User: The target is UPF0147 protein Vdis_0933 from Thermoprotei: MFLYLIINDCSAKRSFLVVKNMSSRQTPGLSRDETDERIKQALYYLTRVVQDMGIPRNIRRAASEAVRVLMDPNMSPGLKASTVISILDEALADPNMPLFSRVIFWQVISLLEQIKDSV

The starting binder is a nanobody: QGQLVESGGGLVQPGGSLRLSCADAGDGIGSGSTAWYRQAPGKERELVARIYRTGYPKYADFVKGRFTISRDNAKSTLYLQMNSLKPEDTAMYYCARRTRRGRGSYTTYWGQGTRVTVSA

The predicted pose of the binder on its target:
């Protein structure tokens, strides 16, 4: 999915030629502060799942694993996002997963999808 | 086609080591999450270790550093290095691969299993 800003004659001091097409645009990347805020929000939501004793143990374990990944100082934000999305998506395959926790996992996945362009 | 074949099981003394292999003729090991499960007689099948598509590993609590999951995407092969084996590790070990069909929706493919026996 490519969306490009075309800067035509009047404004151009830039090289915006891209092989794909002239109207293609770079997917916007997040600033470091925006990335950190999304990780903090994901941690907030996942910690609530970890602490809710009404949620089945396997779901709480998936959330706990995701928290560990998000807090790992040796992982890039992009790798953190991709790995946590994989962990939560695997947990979503459980048909017995409570709806409340399922909604939270979807929200966290949505937050982290915004990071995957962080290089 | 898309068939998982485990190997490397056998009889070993307590404290010994084994390396299990799982080859995927369908070349699917690197495309999704893959795992080792085990089933002892009279028990339910349980997760031993999983490796997510990103390469991040997950281990059951009972593993506690004794086993290492890994994969070789070029050979489409999943491995389980098992060290410090105990009699309670005696079980049939299965390779499993999950193929994503959508958000939270998977098809799981199972191998036939390889037997591991840990006894004096």
């Amino acid at each position: 999915m490519f969306l490009y800003l075309i800067i035509n004659d009047c404004s151009a001091k830039r090289s915006f030629l891209v092989v794909k097409n002239m109207s293609s645009r770079q997917t916007p990347g997040l600033s470091r502060d925006e990335t950190d805020e999304r990780i903090k929000q994901a941690l907030y939501y996942l910690t609530r799942v970890v602490q809710d004793m009404g949620i089945p143990r396997n779901i709480r374990r998936a959330a706990s694993e995701a928290v560990r990944v998000l807090m790992d100082p040796n992982m890039s934000p992009g790798l953190k996002a991709s790995t946590v999305i994989s962990i939560l998506d695997e947990a979503l395959a459980d048909p017995n997963m409570p709806l409340f926790s399922r909604v939270i996992f979807w929200q966290v996945i949505s937050l982290l999808e915004q990071i995957k362009d962080s290089v | 086609q898309g068939q998982l074949v485990e190997s490397g099981g056998g009889l070993v003394q307590p404290g010994g080591s084994l390396r299990l292999s799982c080859a995927d003729a369908g070349d699917g090991i690197g495309s999704g999450s893959t795992a080792w499960y085990r089933q002892a007689p009279g028990k339910e099948r349980e997760l031993v270790a999983r490796i997510y598509r990103t390469g991040y590993p997950k281990y059951a609590d009972f593993v506690k550093g004794r086993f290492t999951i890994s994969r070789d995407n070029a050979k489409s092969t999943l491995y389980l290095q098992m060290n410090s084996l105990k009699p309670e590790d005696t079980a049939m070990y299965y390779c499993a691969r999950r193929t994503r069909r959508g958000r939270g929706s998977y098809t799981t493919y199972w191998g036939q299993g390889t037997r591991v026996t840990v006894s004096a």

Where do they meet?

Expert: Structures and binding outcomes here are computed, not measured. The modelled site is helical, with the target's acidic Asp89 and Glu90 at its centre. The binder's CDR2 loop covers target Glu65, Val69 and the stretch from Ser82 to Glu90, while CDR3 reaches from Asp89 towards Glu113. Numbering is sequential along each chain, not by an antibody scheme.

User: Binder Tyr52 rests against target Ser86, Ile87 and Glu90. Would Tyr52Ser be worth keeping?

Expert: No, predicted binding declines sharply, and no reliable pose emerges. Serine is probably too small to cover that surface.

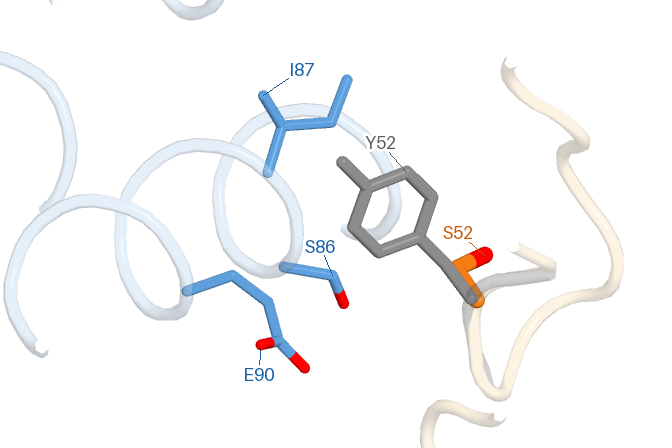
Tyr52Ser overlaid on the baseline pose, with the old side chain gray, the new one orange, and target Ser86, Ile87 and Glu90 blue. Dashes in these pictures mark polar contacts in a single prediction; the discussion ignores those that don't recur across predictions.

User: Binder Arg53 has no steady contact, while Arg98 salt-bridges target Glu90. Is Arg53Tyr with Arg98Asp likely to be harmful?

Expert: No, it is predicted to be beneficial and becomes the baseline. Tyr53 grazes target Ser82 and Ser86. Target Glu90 loses its contacts with binder positions 33, 98 and 106, but gains a hydrogen bond from Tyr52 and a salt bridge from Lys58. That rearrangement may help, though neither mutation can be credited alone.

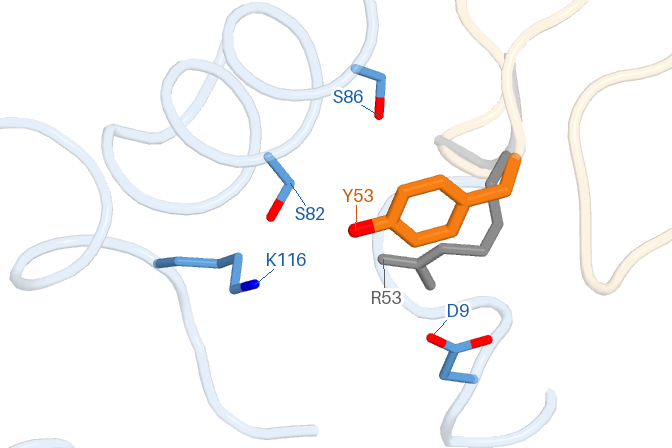
Arg53Tyr in the variant's pose, near target Ser82 and Ser86.

User: Binder Ser33 now lacks a steady partner. Is Ser33Asp an improvement?

Expert: Yes, a predicted improvement, and it joins the baseline. Asp33 only brushes target Ser86, while binder Tyr106 regains packing against target Ala93 and loses its hydrogen bond to Asp89. These contacts don't clearly explain the gain.

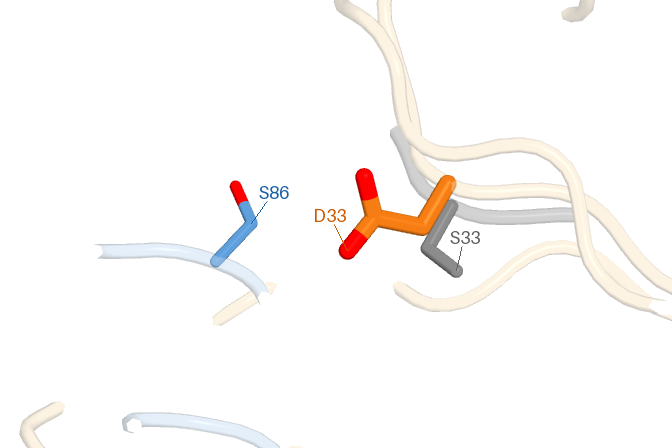
Ser33Asp beside target Ser86.

User: Binder Asp33 brushes target Ser86, and Arg100 salt-bridges target Asp89. How would Asp33Gly with Arg100Lys change the interaction?

Expert: It is expected to weaken it. Lys100 keeps the bridge, but Gly33 has no steady contact and binder Tyr106 leaves target Ala93. Losing the helpful aspartate may contribute.

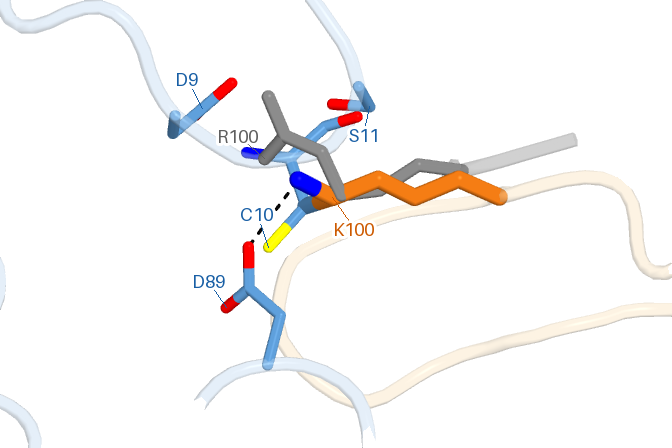
Arg100Lys near target Asp89.

User: Binder Arg103 lies against target Leu92, Trp106 and Ile109 and bridges Asp89 and Glu113. Would Arg103Gly be worth adopting?

Expert: No, computed binding falls steeply. Gly103 offers just a backbone hydrogen bond to target Asp89. Arginine apparently suits this spot because its long stem covers hydrophobic residues while its tip pairs with acids.

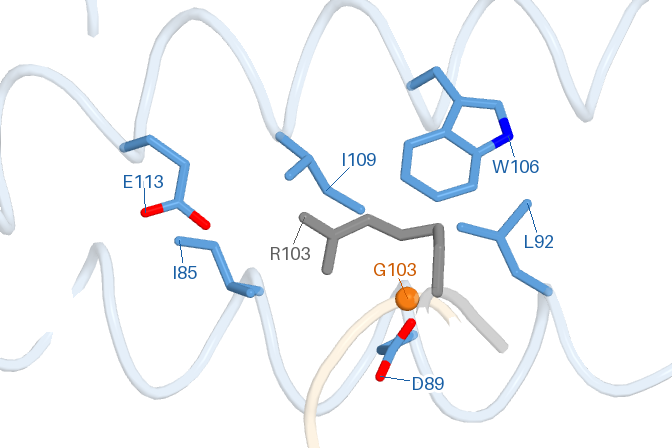
Arg103Gly with target Asp89, Leu92, Trp106, Ile109 and Glu113.

User: Binder Tyr52 hydrogen-bonds to target Glu90, and Gly104's backbone to target Asp89. Is Tyr52Ile with Gly104Ala likely to hurt?

Expert: Yes, it is predicted to be very harmful, leaving no dependable pose. Losing the tyrosine or crowding the glycine's position could each be responsible.

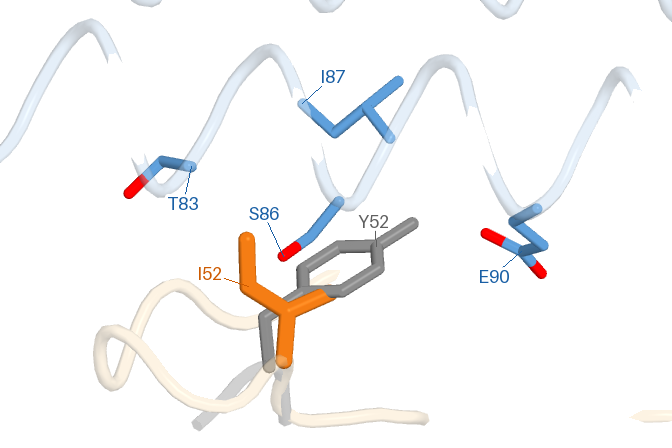
Tyr52Ile overlaid on the baseline pose, by target Ser86, Ile87 and Glu90.

User: Binder Lys58 and Arg100 pair with target Glu90 and Asp89, respectively. Does Lys58Asp with Arg100Phe improve on the baseline?

Expert: No, it's a large predicted step backward, with the binder's placement uncertain. Both positive charges go, and Asp58 probably repels target Glu90.

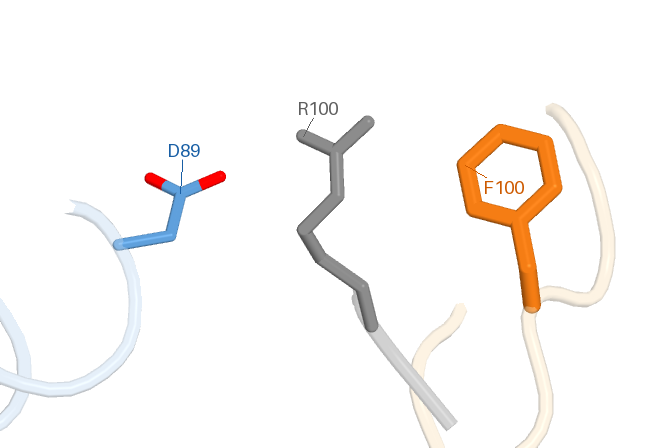
Arg100Phe overlaid on the baseline pose, by target Asp89.

User: Binder Lys58 bridges target Glu90, while Thr99 has no steady contact. How would Lys58Asn with Thr99Val affect binding?

Expert: It would greatly weaken modelled binding. Asn58 merely skims target Glu65, and Val99 finds no partner. The missing salt bridge is the likelier cause.

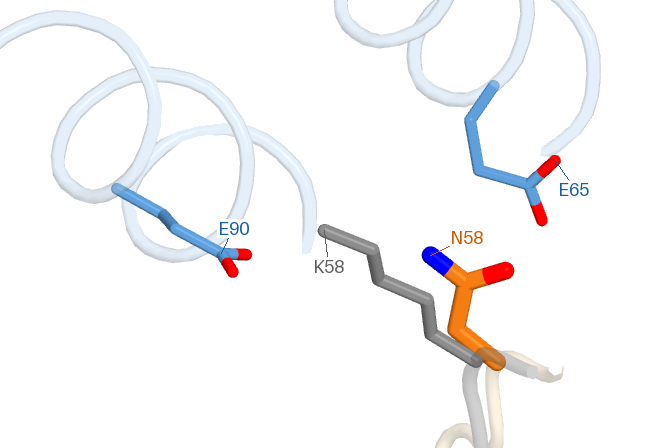
Lys58Asn with target Glu65 and Glu90.

User: Binder Arg50 and Lys58 both salt-bridge target Glu90. Would Arg50Leu with Lys58Thr be worth keeping?

Expert: No, predicted binding drops heavily, without a trustworthy pose. Target Glu90 plausibly needs positive partners when the binder covers it.

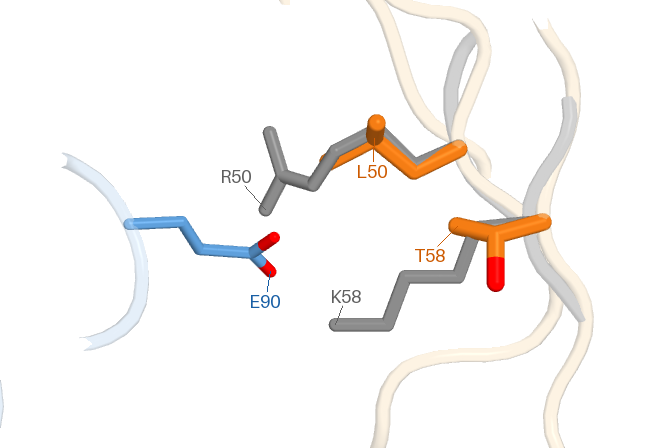
Arg50Leu and Lys58Thr overlaid on the baseline pose, by target Glu90.

User: Binder Gly104 bonds to target Asp89 through its backbone. Is Gly104His likely to be harmful?

Expert: Yes, severely so in the prediction. That bond disappears, and binder Arg103 loses target Leu92, Ile109 and Glu113. The loop seems to need glycine's small size or flexibility to seat its neighbour.

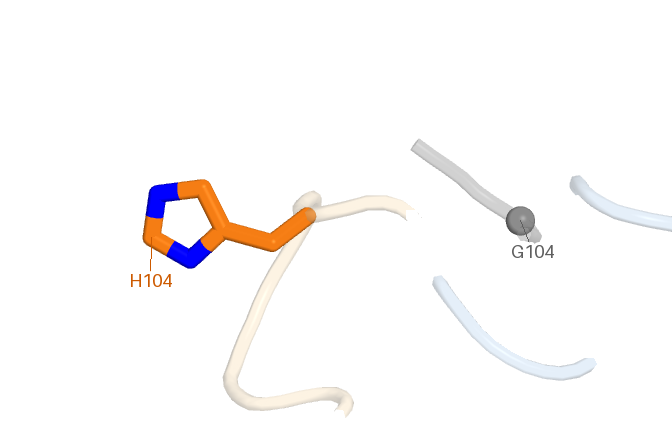
Gly104His, with the baseline binder laid onto the variant's pose.

User: Binder Tyr52 hydrogen-bonds to target Glu90, and Arg100 bridges target Asp89. Is Tyr52Phe with Arg100Lys an improvement?

Expert: No, it's a major computed setback. Phe52 still covers target Ser86 and Ile87, and Lys100 keeps its bridge, but the hydrogen bond is gone. The hydroxyl may matter, although Arg100Lys, present in both this and an earlier weaker variant, could contribute.

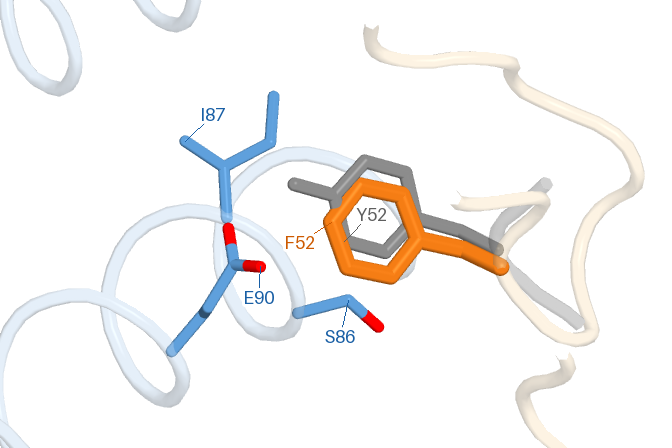
Tyr52Phe with target Ser86, Ile87 and Glu90.

User: Binder Tyr56 sits against target Val69 and Thr83 and hydrogen-bonds to Glu65; binder Gly104 bonds to target Asp89. What would Tyr56Ile with Gly104Arg do?

Expert: It is expected to weaken binding greatly, and no convincing pose forms. Isoleucine lacks the ring and hydroxyl, while arginine may distort CDR3.

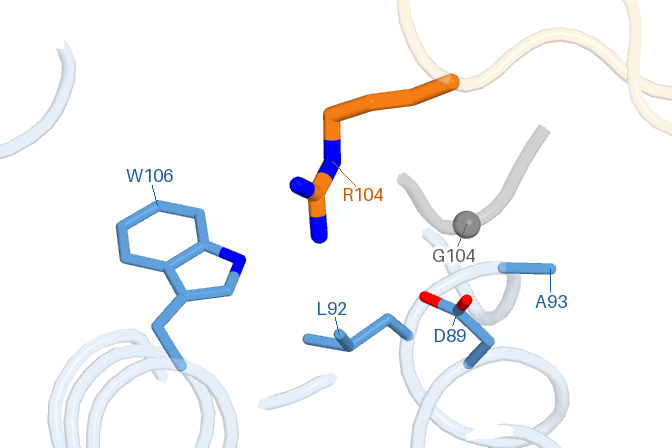
Gly104Arg overlaid on the baseline pose, by target Asp89, Leu92, Ala93 and Trp106.

User: Binder Arg50 pairs with target Glu90, and Tyr56 bonds to target Glu65. Would Arg50Asn with Tyr56His be worth adopting?

Expert: No, predicted binding declines steeply, and the pose is unresolved. Lost charge and a smaller ring could both cost contact.

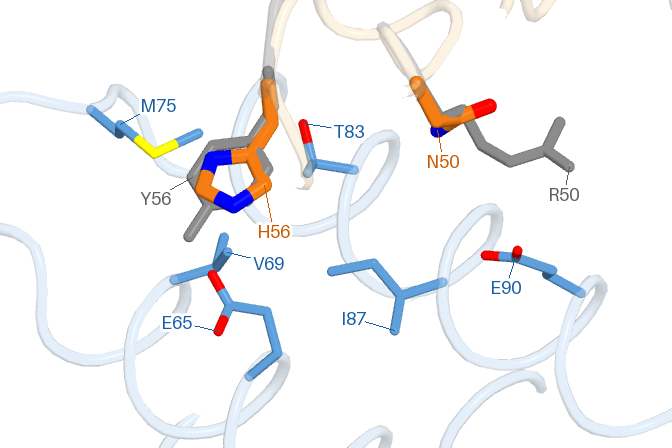
Arg50Asn and Tyr56His overlaid on the baseline pose, by target Glu65, Val69 and Glu90.

User: Binder Tyr53 grazes target Ser82 and Ser86, while Arg103 bridges target Asp89 and Glu113. Is Tyr53Arg with Arg103Gly likely to hurt?

Expert: Yes, the predicted harm is large. Arg53 makes no steady contact, and Gly103 scarcely reaches target Asp89. Arg103Gly, damaging alone, could account for this.

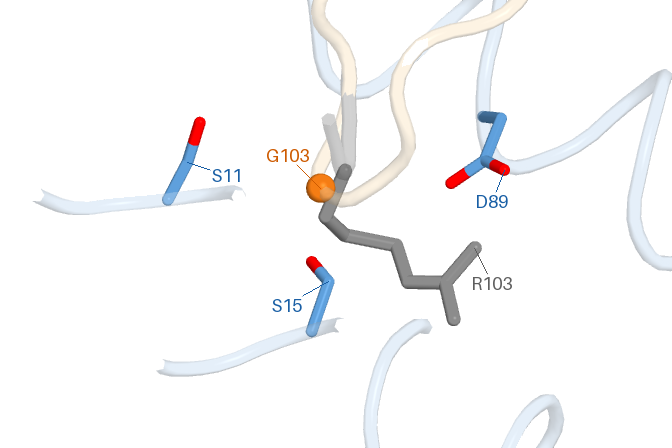
Arg103Gly in the variant's pose, near target Ser11, Ser15 and Asp89.

User: Binder Lys58 bridges target Glu90. Is Lys58Asn alone an improvement?

Expert: No, it's a big step backward in the prediction, with no reliable pose. The damage occurs without Thr99Val, suggesting that position 58 needs lysine's charge and reach.

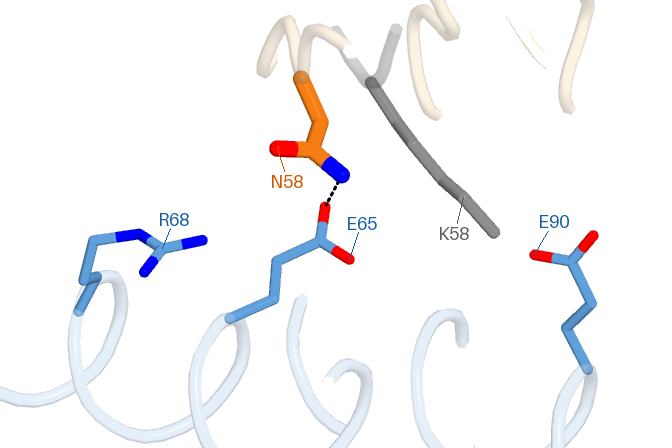
Lys58Asn with target Glu65, Arg68 and Glu90.

User: Binder Tyr53 skims target Ser82 and Ser86, and Tyr56 covers target Glu65, Val69 and Thr83. How would Tyr53Asn with Tyr56Arg change the interaction?

Expert: It is predicted to weaken it substantially, leaving the placement uncertain. Flexible arginine probably replaces Tyr56's flat ring poorly, though that change isn't isolated.

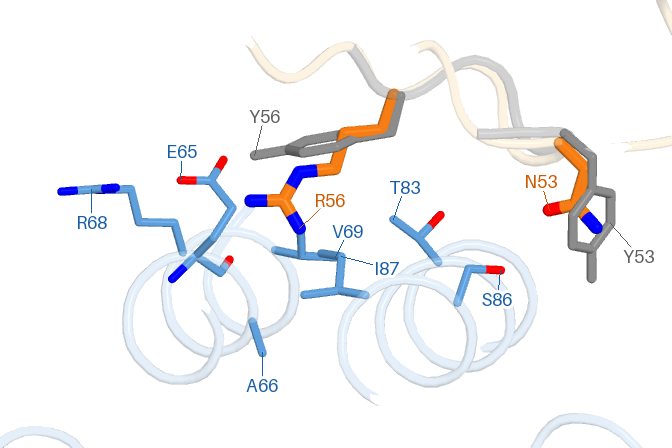
Tyr53Asn and Tyr56Arg overlaid on the baseline pose, by target Glu65, Val69, Thr83 and Ser86.

User: Binder Tyr53 skims those same serines, and Tyr106 rests on target Asp89, Glu90 and Ala93. Would Tyr53Phe with Tyr106Lys be worth keeping?

Expert: No, computed binding declines sharply. Phe53 keeps the light contacts, but Lys106 only grazes target Glu90 and Ala93. Positive charge seems a poor substitute for aromatic packing here.

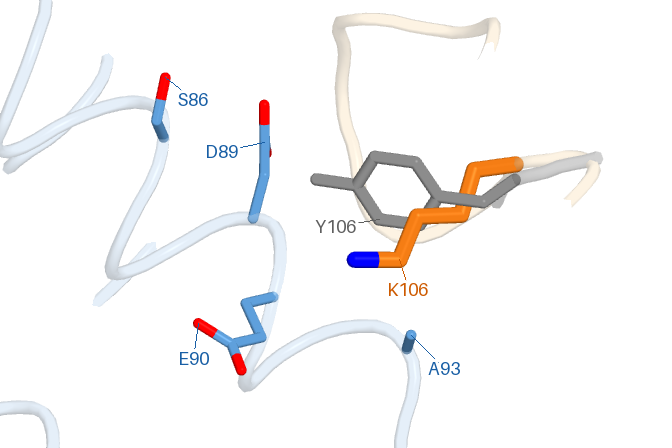
Tyr106Lys with target Asp89, Glu90 and Ala93.

User: Binder Gly104 and Tyr106 both contact target Asp89. Is Gly104Arg with Tyr106Arg likely to be harmful?

Expert: Yes, it is expected to be very harmful. Arg104 has no steady partner, and Arg106 just brushes target Glu90. Binder Arg100 loses its salt bridge and Arg103 some packing, suggesting a displaced loop.

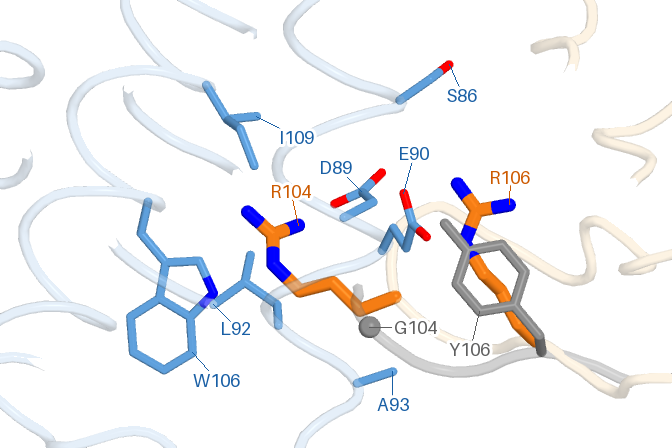
Gly104Arg and Tyr106Arg near target Asp89, Glu90, Leu92 and Ala93.

User: Binder Tyr53 lightly touches target Ser82 and Ser86, while Asp98 has no steady contact. Is Tyr53Asp with Asp98Arg an improvement?

Expert: Yes, a predicted improvement, and both mutations are kept. Asp53 hydrogen-bonds to target Ser86, the restored Arg98 salt-bridges target Glu90, and binder Tyr52 again packs against that glutamate. Either mutation, or both, may supply the gain.

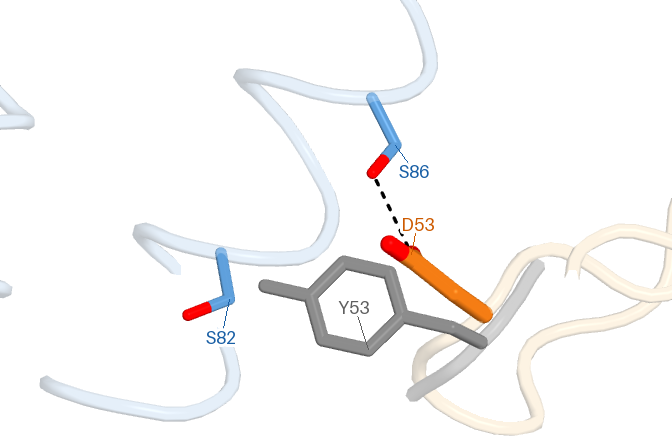
Tyr53Asp with target Ser82 and Ser86.

User: Which variant ranks best overall?

Expert: That one, predicted to bind far better than the start, from which it differs by Ser33Asp and Arg53Asp: QGQLVESGGGLVQPGGSLRLSCADAGDGIGSGDTAWYRQAPGKERELVARIYDTGYPKYADFVKGRFTISRDNAKSTLYLQMNSLKPEDTAMYYCARRTRRGRGSYTTYWGQGTRVTVSA

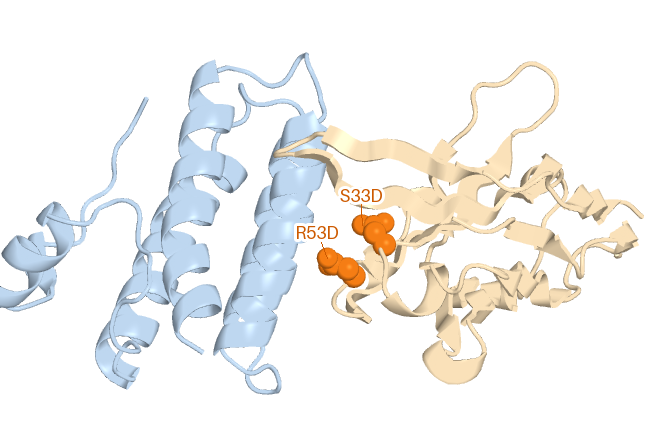
The final complex, target pale blue and binder pale orange, with side chains that differ from the start as orange spheres.

User: What does this target want from a binder?

Expert: The predictions favor long, positive side chains placed around its acids: binder Arg50, Lys58 and Arg98 at target Glu90, and binder Arg100 and Arg103 at target Asp89. Arg103 also reaches target Glu113 and the nearby hydrophobic patch. They favor tyrosines at binder positions 52, 56 and 106, combining packing with hydrogen bonds, and glycine at 104. Aspartate helps at 33, and at 53 in combination with Arg98.

Single mutations make the clearest case for preserving binder Tyr52, Lys58, Arg103 and Gly104. The predictions argue against removing those charges, replacing the interface tyrosines, or adding a side chain at 104, even a positive one facing this acidic site.